Substitutions in a nanobody against a Mut7-C RNAse domain-containing protein

The target is a Mut7-C RNAse domain-containing protein: MKFIADGMLGKLTRWLRMLGHNVKYSNKLDDTQLIKIAKKEHRTLLTRDLELYQQATAKGINALYLKGKTEAGKLAELAEKFKIKLEIDMATSRCPKCNTRIKPVSKETIADKVEKSTFQFYNNFWECPKCGQIYWQGAHWKRIRKTLEEAKKILEKSKRKKRNEN

The starting nanobody, numbered sequentially along its chain: EVQLVESGGGLVKPGGSLRLSCAASGFTLDDDENFWFRQAPGKEREFVSAINDRDRTIYADSVKGRFTISRDNAKNSLYLQMNSLRAEDTAVYYCVTLLFEDFDWVKYWGQGTLVTVSS

All structures and binding outcomes here are computed predictions, not experimental measurements.

Does L98V, in the binder's CDR3, undermine what the starting design does well? No, predicted binding keeps pace. Leu98 rests against target Trp136, whereas the shorter valine makes no lasting contact. A new salt bridge from binder Asp31 to target Lys146 may offset the loss. The starting design remains the parent sequence for the next step.

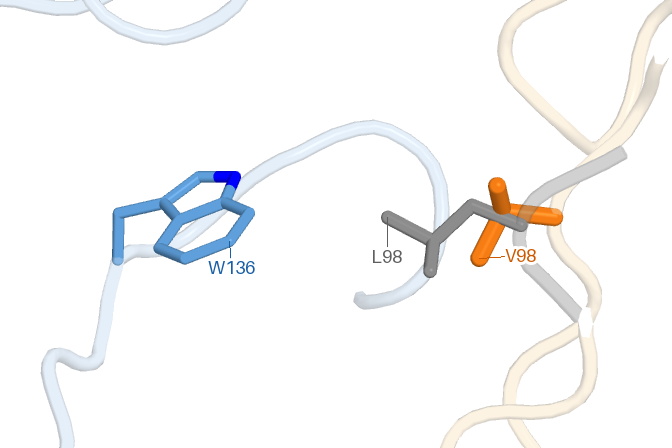
L98V beside target Trp136, with the old side chain gray, the new one orange and target residues blue. Each close-up shows one of several predicted models, with close polar atoms joined by dashes; the text counts only contacts that most of the models share.

Is there any binding benefit from combining D31Y in CDR1, I58M in CDR2 and F100P in CDR3? Neither benefit nor harm is predicted. Tyr31 lies against target Arg143, which Asp31 only grazes. Met58 reaches target Lys116 but gives up Phe121, and Pro100 keeps target His140 but loses Ile144. Binder Glu33 and Asp102 also rearrange their contacts. Gains and losses may cancel, and none of these substitutions is kept.

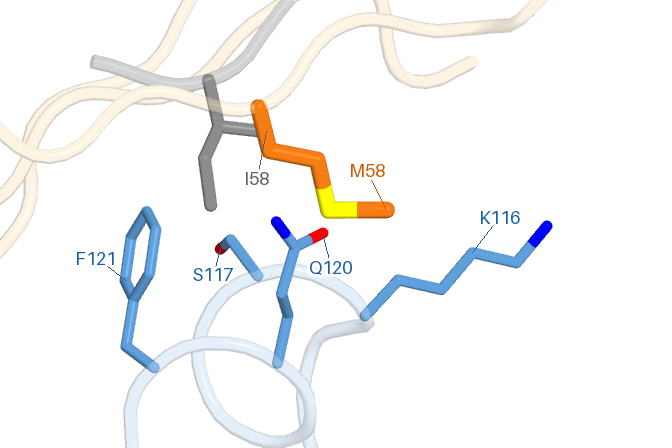
I58M with target Lys116, Ser117, Gln120 and Phe121.

Is D102N in CDR3 enhancing, neutral or detrimental for affinity? It is predicted to be enhancing. Both residues make a backbone hydrogen bond to target Arg14, and Asn102 loses the aspartate's contact with target Lys11. These contacts do not explain why removing the charge helps. D102N enters the parent sequence.

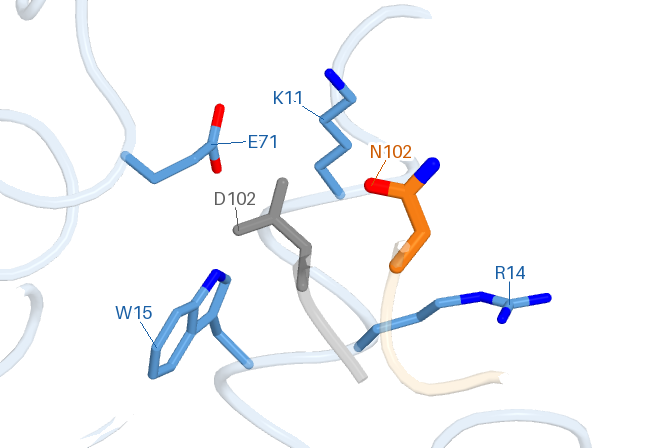
D102N with target Lys11, Arg14, Trp15 and Glu71.

Could I58F in CDR2 give the binder a tighter hold? Yes, the modelled hold is tighter. Phe58 keeps the isoleucine's contacts with target Ser117, Gln120 and Phe121 and adds Lys116. The advantage probably lies in reach, with one side chain now spanning this whole helical patch. I58F is carried forward.

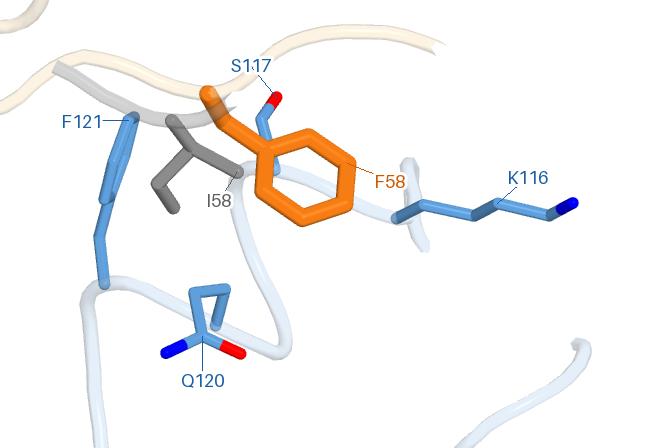
I58F with target Lys116, Ser117, Gln120 and Phe121.

How would binding shift if CDR1 took on D32E? It is predicted not to shift. Asp32 and Glu32 each form a salt bridge with target Arg143, whose flexible side chain can presumably meet either length of acid. The parent sequence keeps Asp32.

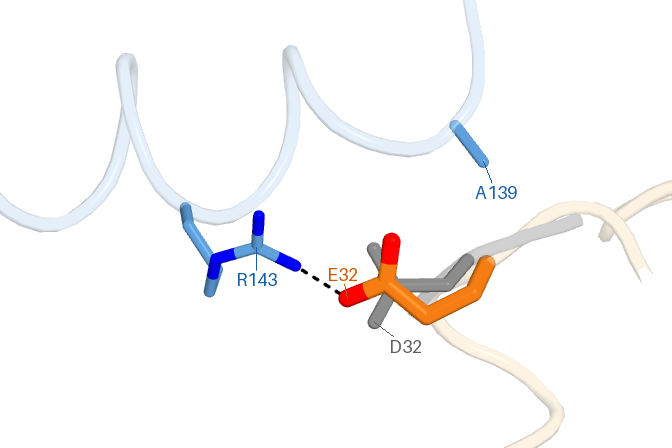
D32E with target Ala139 and Arg143.

Should we expect L99R, F103W and W105F, made together in CDR3, to leave binding intact or change it? They change predicted binding for the better. Trp103 retains the phenylalanine's contacts with target Arg14, Trp15, Met18, Pro96 and Ile144, and its larger ring also reaches Ile88 and Trp141. Phe105 stays against target Trp136 and His140 but loses the tryptophan's hydrogen bond to the Ile134 backbone. Arg99 replaces a leucine with no stable contact and brings a like charge near target Arg143. Better filling of the largely hydrophobic pocket around Trp103 is a plausible cause, but this step cannot apportion credit. All three are kept.

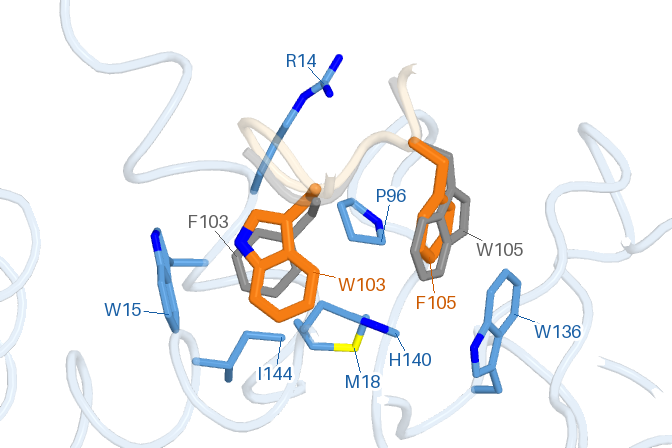
F103W and W105F with target Arg14, Trp15, Met18, Pro96, Trp136, His140 and Ile144.

Does D32E undermine this new parent sequence? No, it keeps pace in the prediction. Either acid again pairs with target Arg143, so the extra methylene appears to add nothing even with CDR3 altered. Asp32 stays.

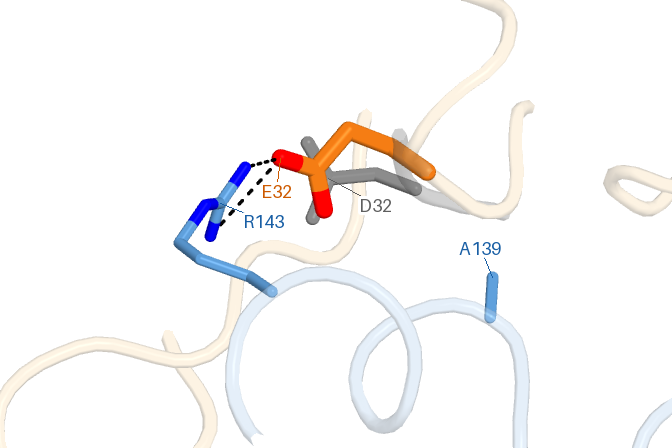
D32E in the updated parent sequence, with target Ala139 and Arg143.

Does F100L in CDR3 bring any binding benefit? Yes, a predicted benefit. Like the phenylalanine, Leu100 touches target His140 and Ile144 and makes a backbone hydrogen bond to Arg143. Elsewhere, binder Asp31 settles against target Arg143, while binder Asp104 loses its packing against target Lys97. The smaller hydrophobic side chain may fit more easily, though its unchanged partners leave the reason uncertain. F100L joins the parent sequence.

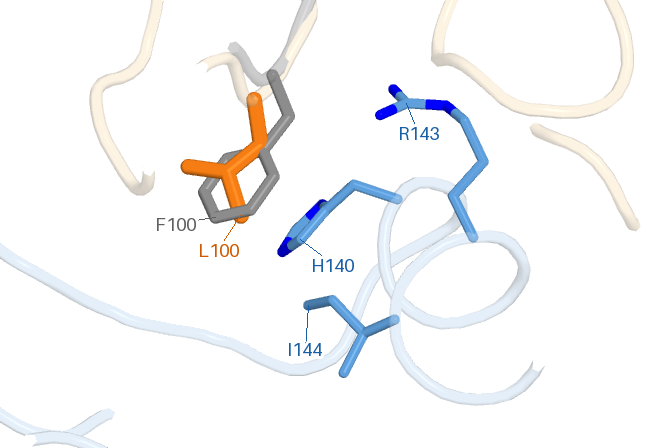
F100L with target His140, Arg143 and Ile144.

How should N102P in CDR3 be classed: enhancing, neutral or detrimental? It is strongly detrimental to predicted affinity. Pro102 touches target Lys11, as Asn102 does in this parent sequence, but loses the backbone hydrogen bond to Arg14. Proline has no amide hydrogen and restricts the backbone, so it may distort the loop. Binder Asp104 also loses a salt bridge to target Lys97, and binder Asn52 a hydrogen bond to target Tyr122. New contacts from binder Phe105 to target Gln133 and Tyr135 do not compensate, and Asn102 stays.

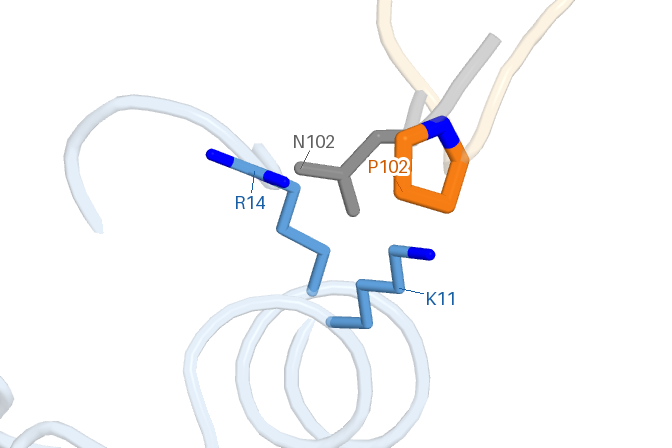
N102P with target Lys11 and Arg14.

Could R99E in CDR3 tighten the binder's hold? No, the predicted hold is looser. Replacing a positive charge near target Arg143 with a negative one looks attractive, but Glu99 only brushes that residue and forms no salt bridge. Binder Leu100 also loses its backbone hydrogen bond to Arg143, suggesting that Arg99 helps position the loop. Arg99 is retained.

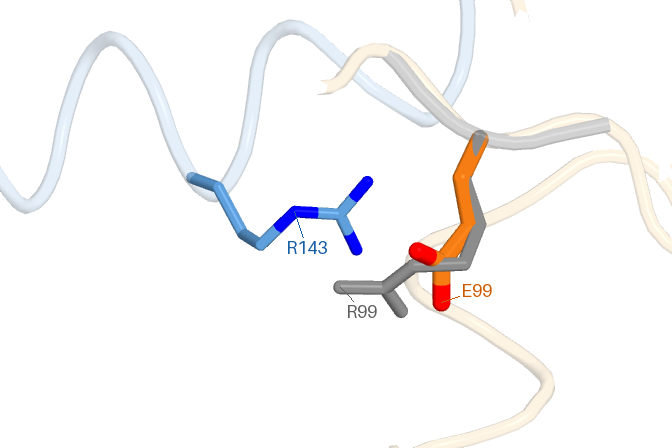
R99E with target Arg143.

How would binding shift with F58E in CDR2? By the prediction, it would probably not shift. Glu58 covers target Lys116, Ser117, Gln120 and Phe121 as the ring does, and adds a salt bridge to Lys116. Binder Phe47, Tyr59 and Asp61 also engage that lysine. The new polar contacts may only repay the lost hydrophobic surface, so reach seems to matter more here than aromaticity. The parent sequence keeps Phe58.

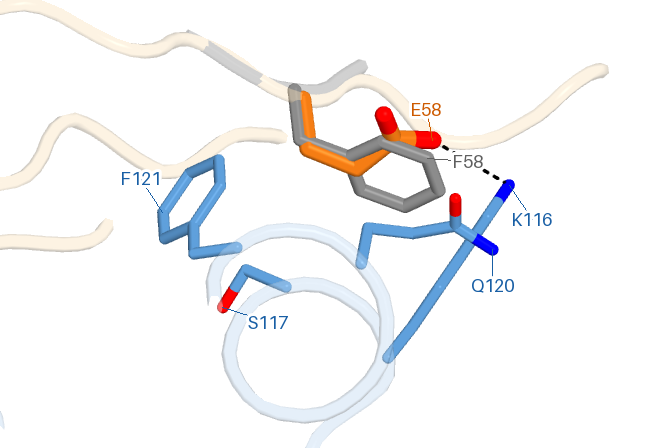
F58E with target Lys116, Ser117, Gln120 and Phe121.

Should we expect K107A in CDR3 to leave binding intact or change it? It changes predicted binding for the worse. Lys107 lies against target Glu115 and forms a salt bridge with it, while the short, uncharged alanine does neither. Binder Phe35 loses contact with Glu115 too, so the charge pair probably secures this part of the interface. Lys107 stays.

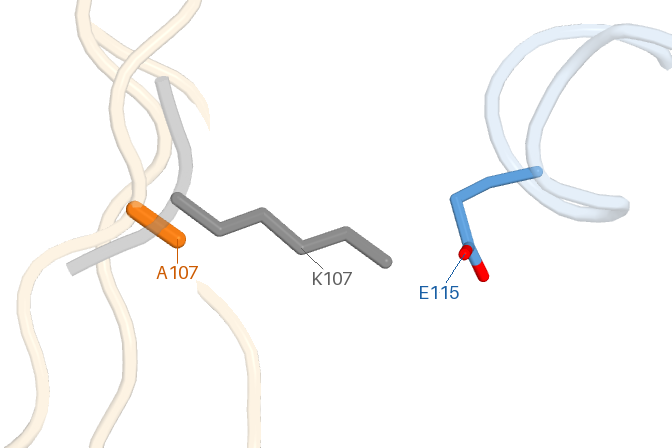
K107A with target Glu115.

Does W103E in CDR3 undermine what the parent sequence does well? Yes, it severely undermines predicted binding. Glu103 forms a salt bridge with target Arg14 and touches Pro96 and Lys97, but abandons Trp15, Met18, Ile88, Trp141 and Ile144. Binder Phe35, Leu100 and Asn102 lose contacts as well. A charge pair apparently cannot replace a large ring in a hydrophobic pocket, and Trp103 is retained.

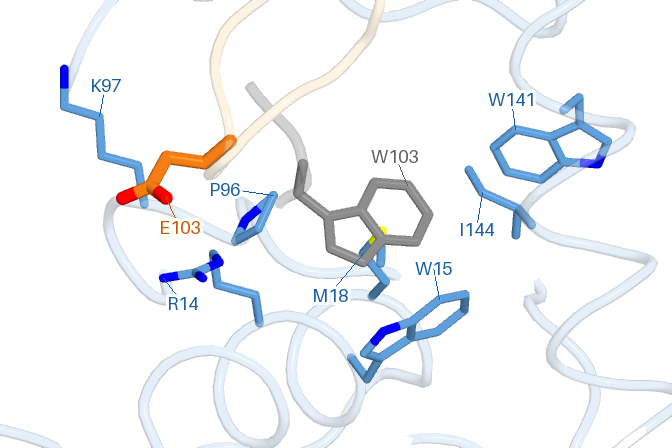
W103E with target Arg14, Trp15, Met18, Pro96, Lys97, Trp141 and Ile144.

Is there any benefit from R99L, which restores the original CDR3 leucine? None, it is a predicted liability. Leu99 removes the like charge but scarcely meets target Arg143, which loses both its contact with binder Asp31 and its backbone hydrogen bond with binder Leu100. Glutamate and leucine both cost that bond, so Arg99 probably helps indirectly, through its neighbours. It stays in the parent sequence.

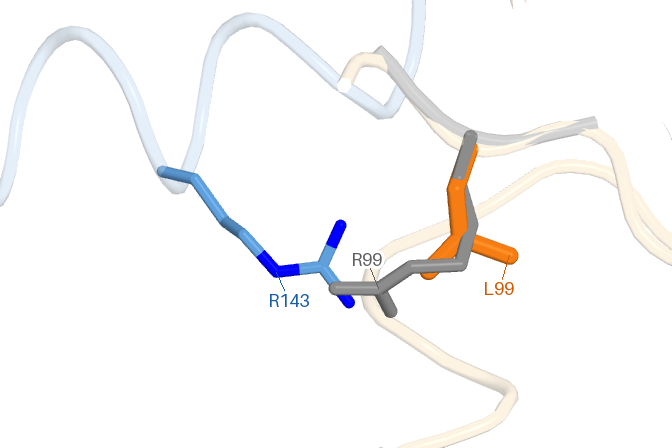
R99L with target Arg143.

Is the effect of E33D in CDR1 enhancing, neutral or detrimental? It is neutral for computed affinity. The shorter Asp33 loses the hydrogen bond to target Thr118 but still rests against Tyr122 and hydrogen-bonds to it, suggesting that the Thr118 bond is dispensable. The parent sequence keeps Glu33.

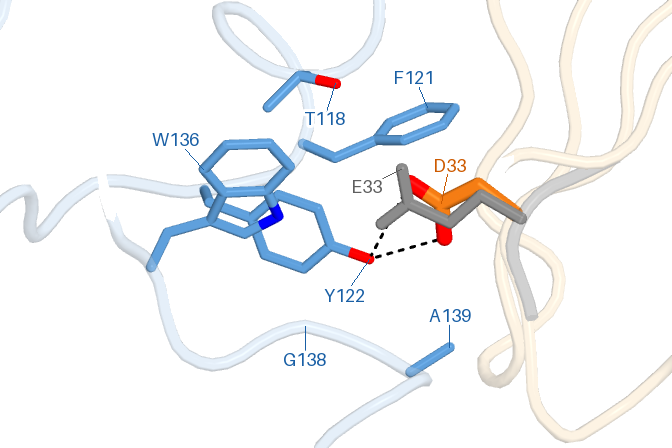
E33D with target Thr118, Phe121, Tyr122 and Trp136.

The best design carries I58F, L99R, F100L, D102N, F103W and W105F, and is predicted to bind far better than the start, with a confidently modelled interface: EVQLVESGGGLVKPGGSLRLSCAASGFTLDDDENFWFRQAPGKEREFVSAINDRDRTFYADSVKGRFTISRDNAKNSLYLQMNSLRAEDTAVYYCVTLRLENWDFVKYWGQGTLVTVSS

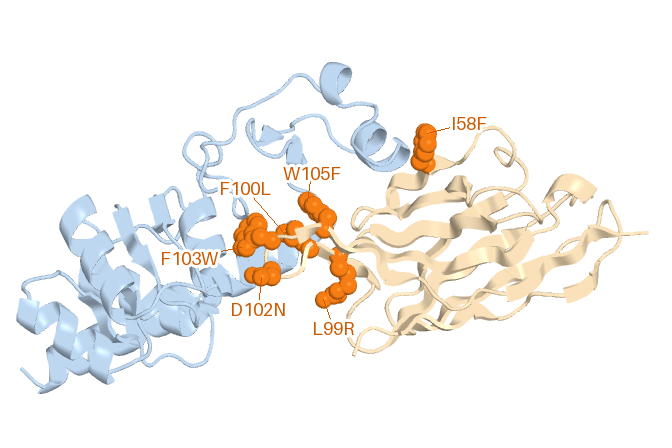
The final complex, with the target pale blue, the binder pale orange and side chains that differ from the start as orange spheres.

Against this target, the predictions favor a CDR3 with a large aromatic residue at 103, filling the pocket lined by target Trp15, Met18, Ile88, Pro96, Trp141 and Ile144. Nearby they favor binder Asn102 and Leu100, with backbone hydrogen bonds to target Arg14 and Arg143 respectively, and binder Arg99 despite its charge. Binder Leu98 and Phe105 cover target Trp136, and binder Lys107 supplies a positive partner for target Glu115.

Outside CDR3, they favor a side chain at 58 that spans target Lys116 to Phe121, whether phenylalanine or glutamate. Either acid serves at binder positions 32 and 33, facing target Arg143 and Tyr122. The changes to avoid in the binder are above all proline at 102 and glutamate at 103, followed by trimming Lys107 to alanine or exchanging Arg99 for glutamate or leucine.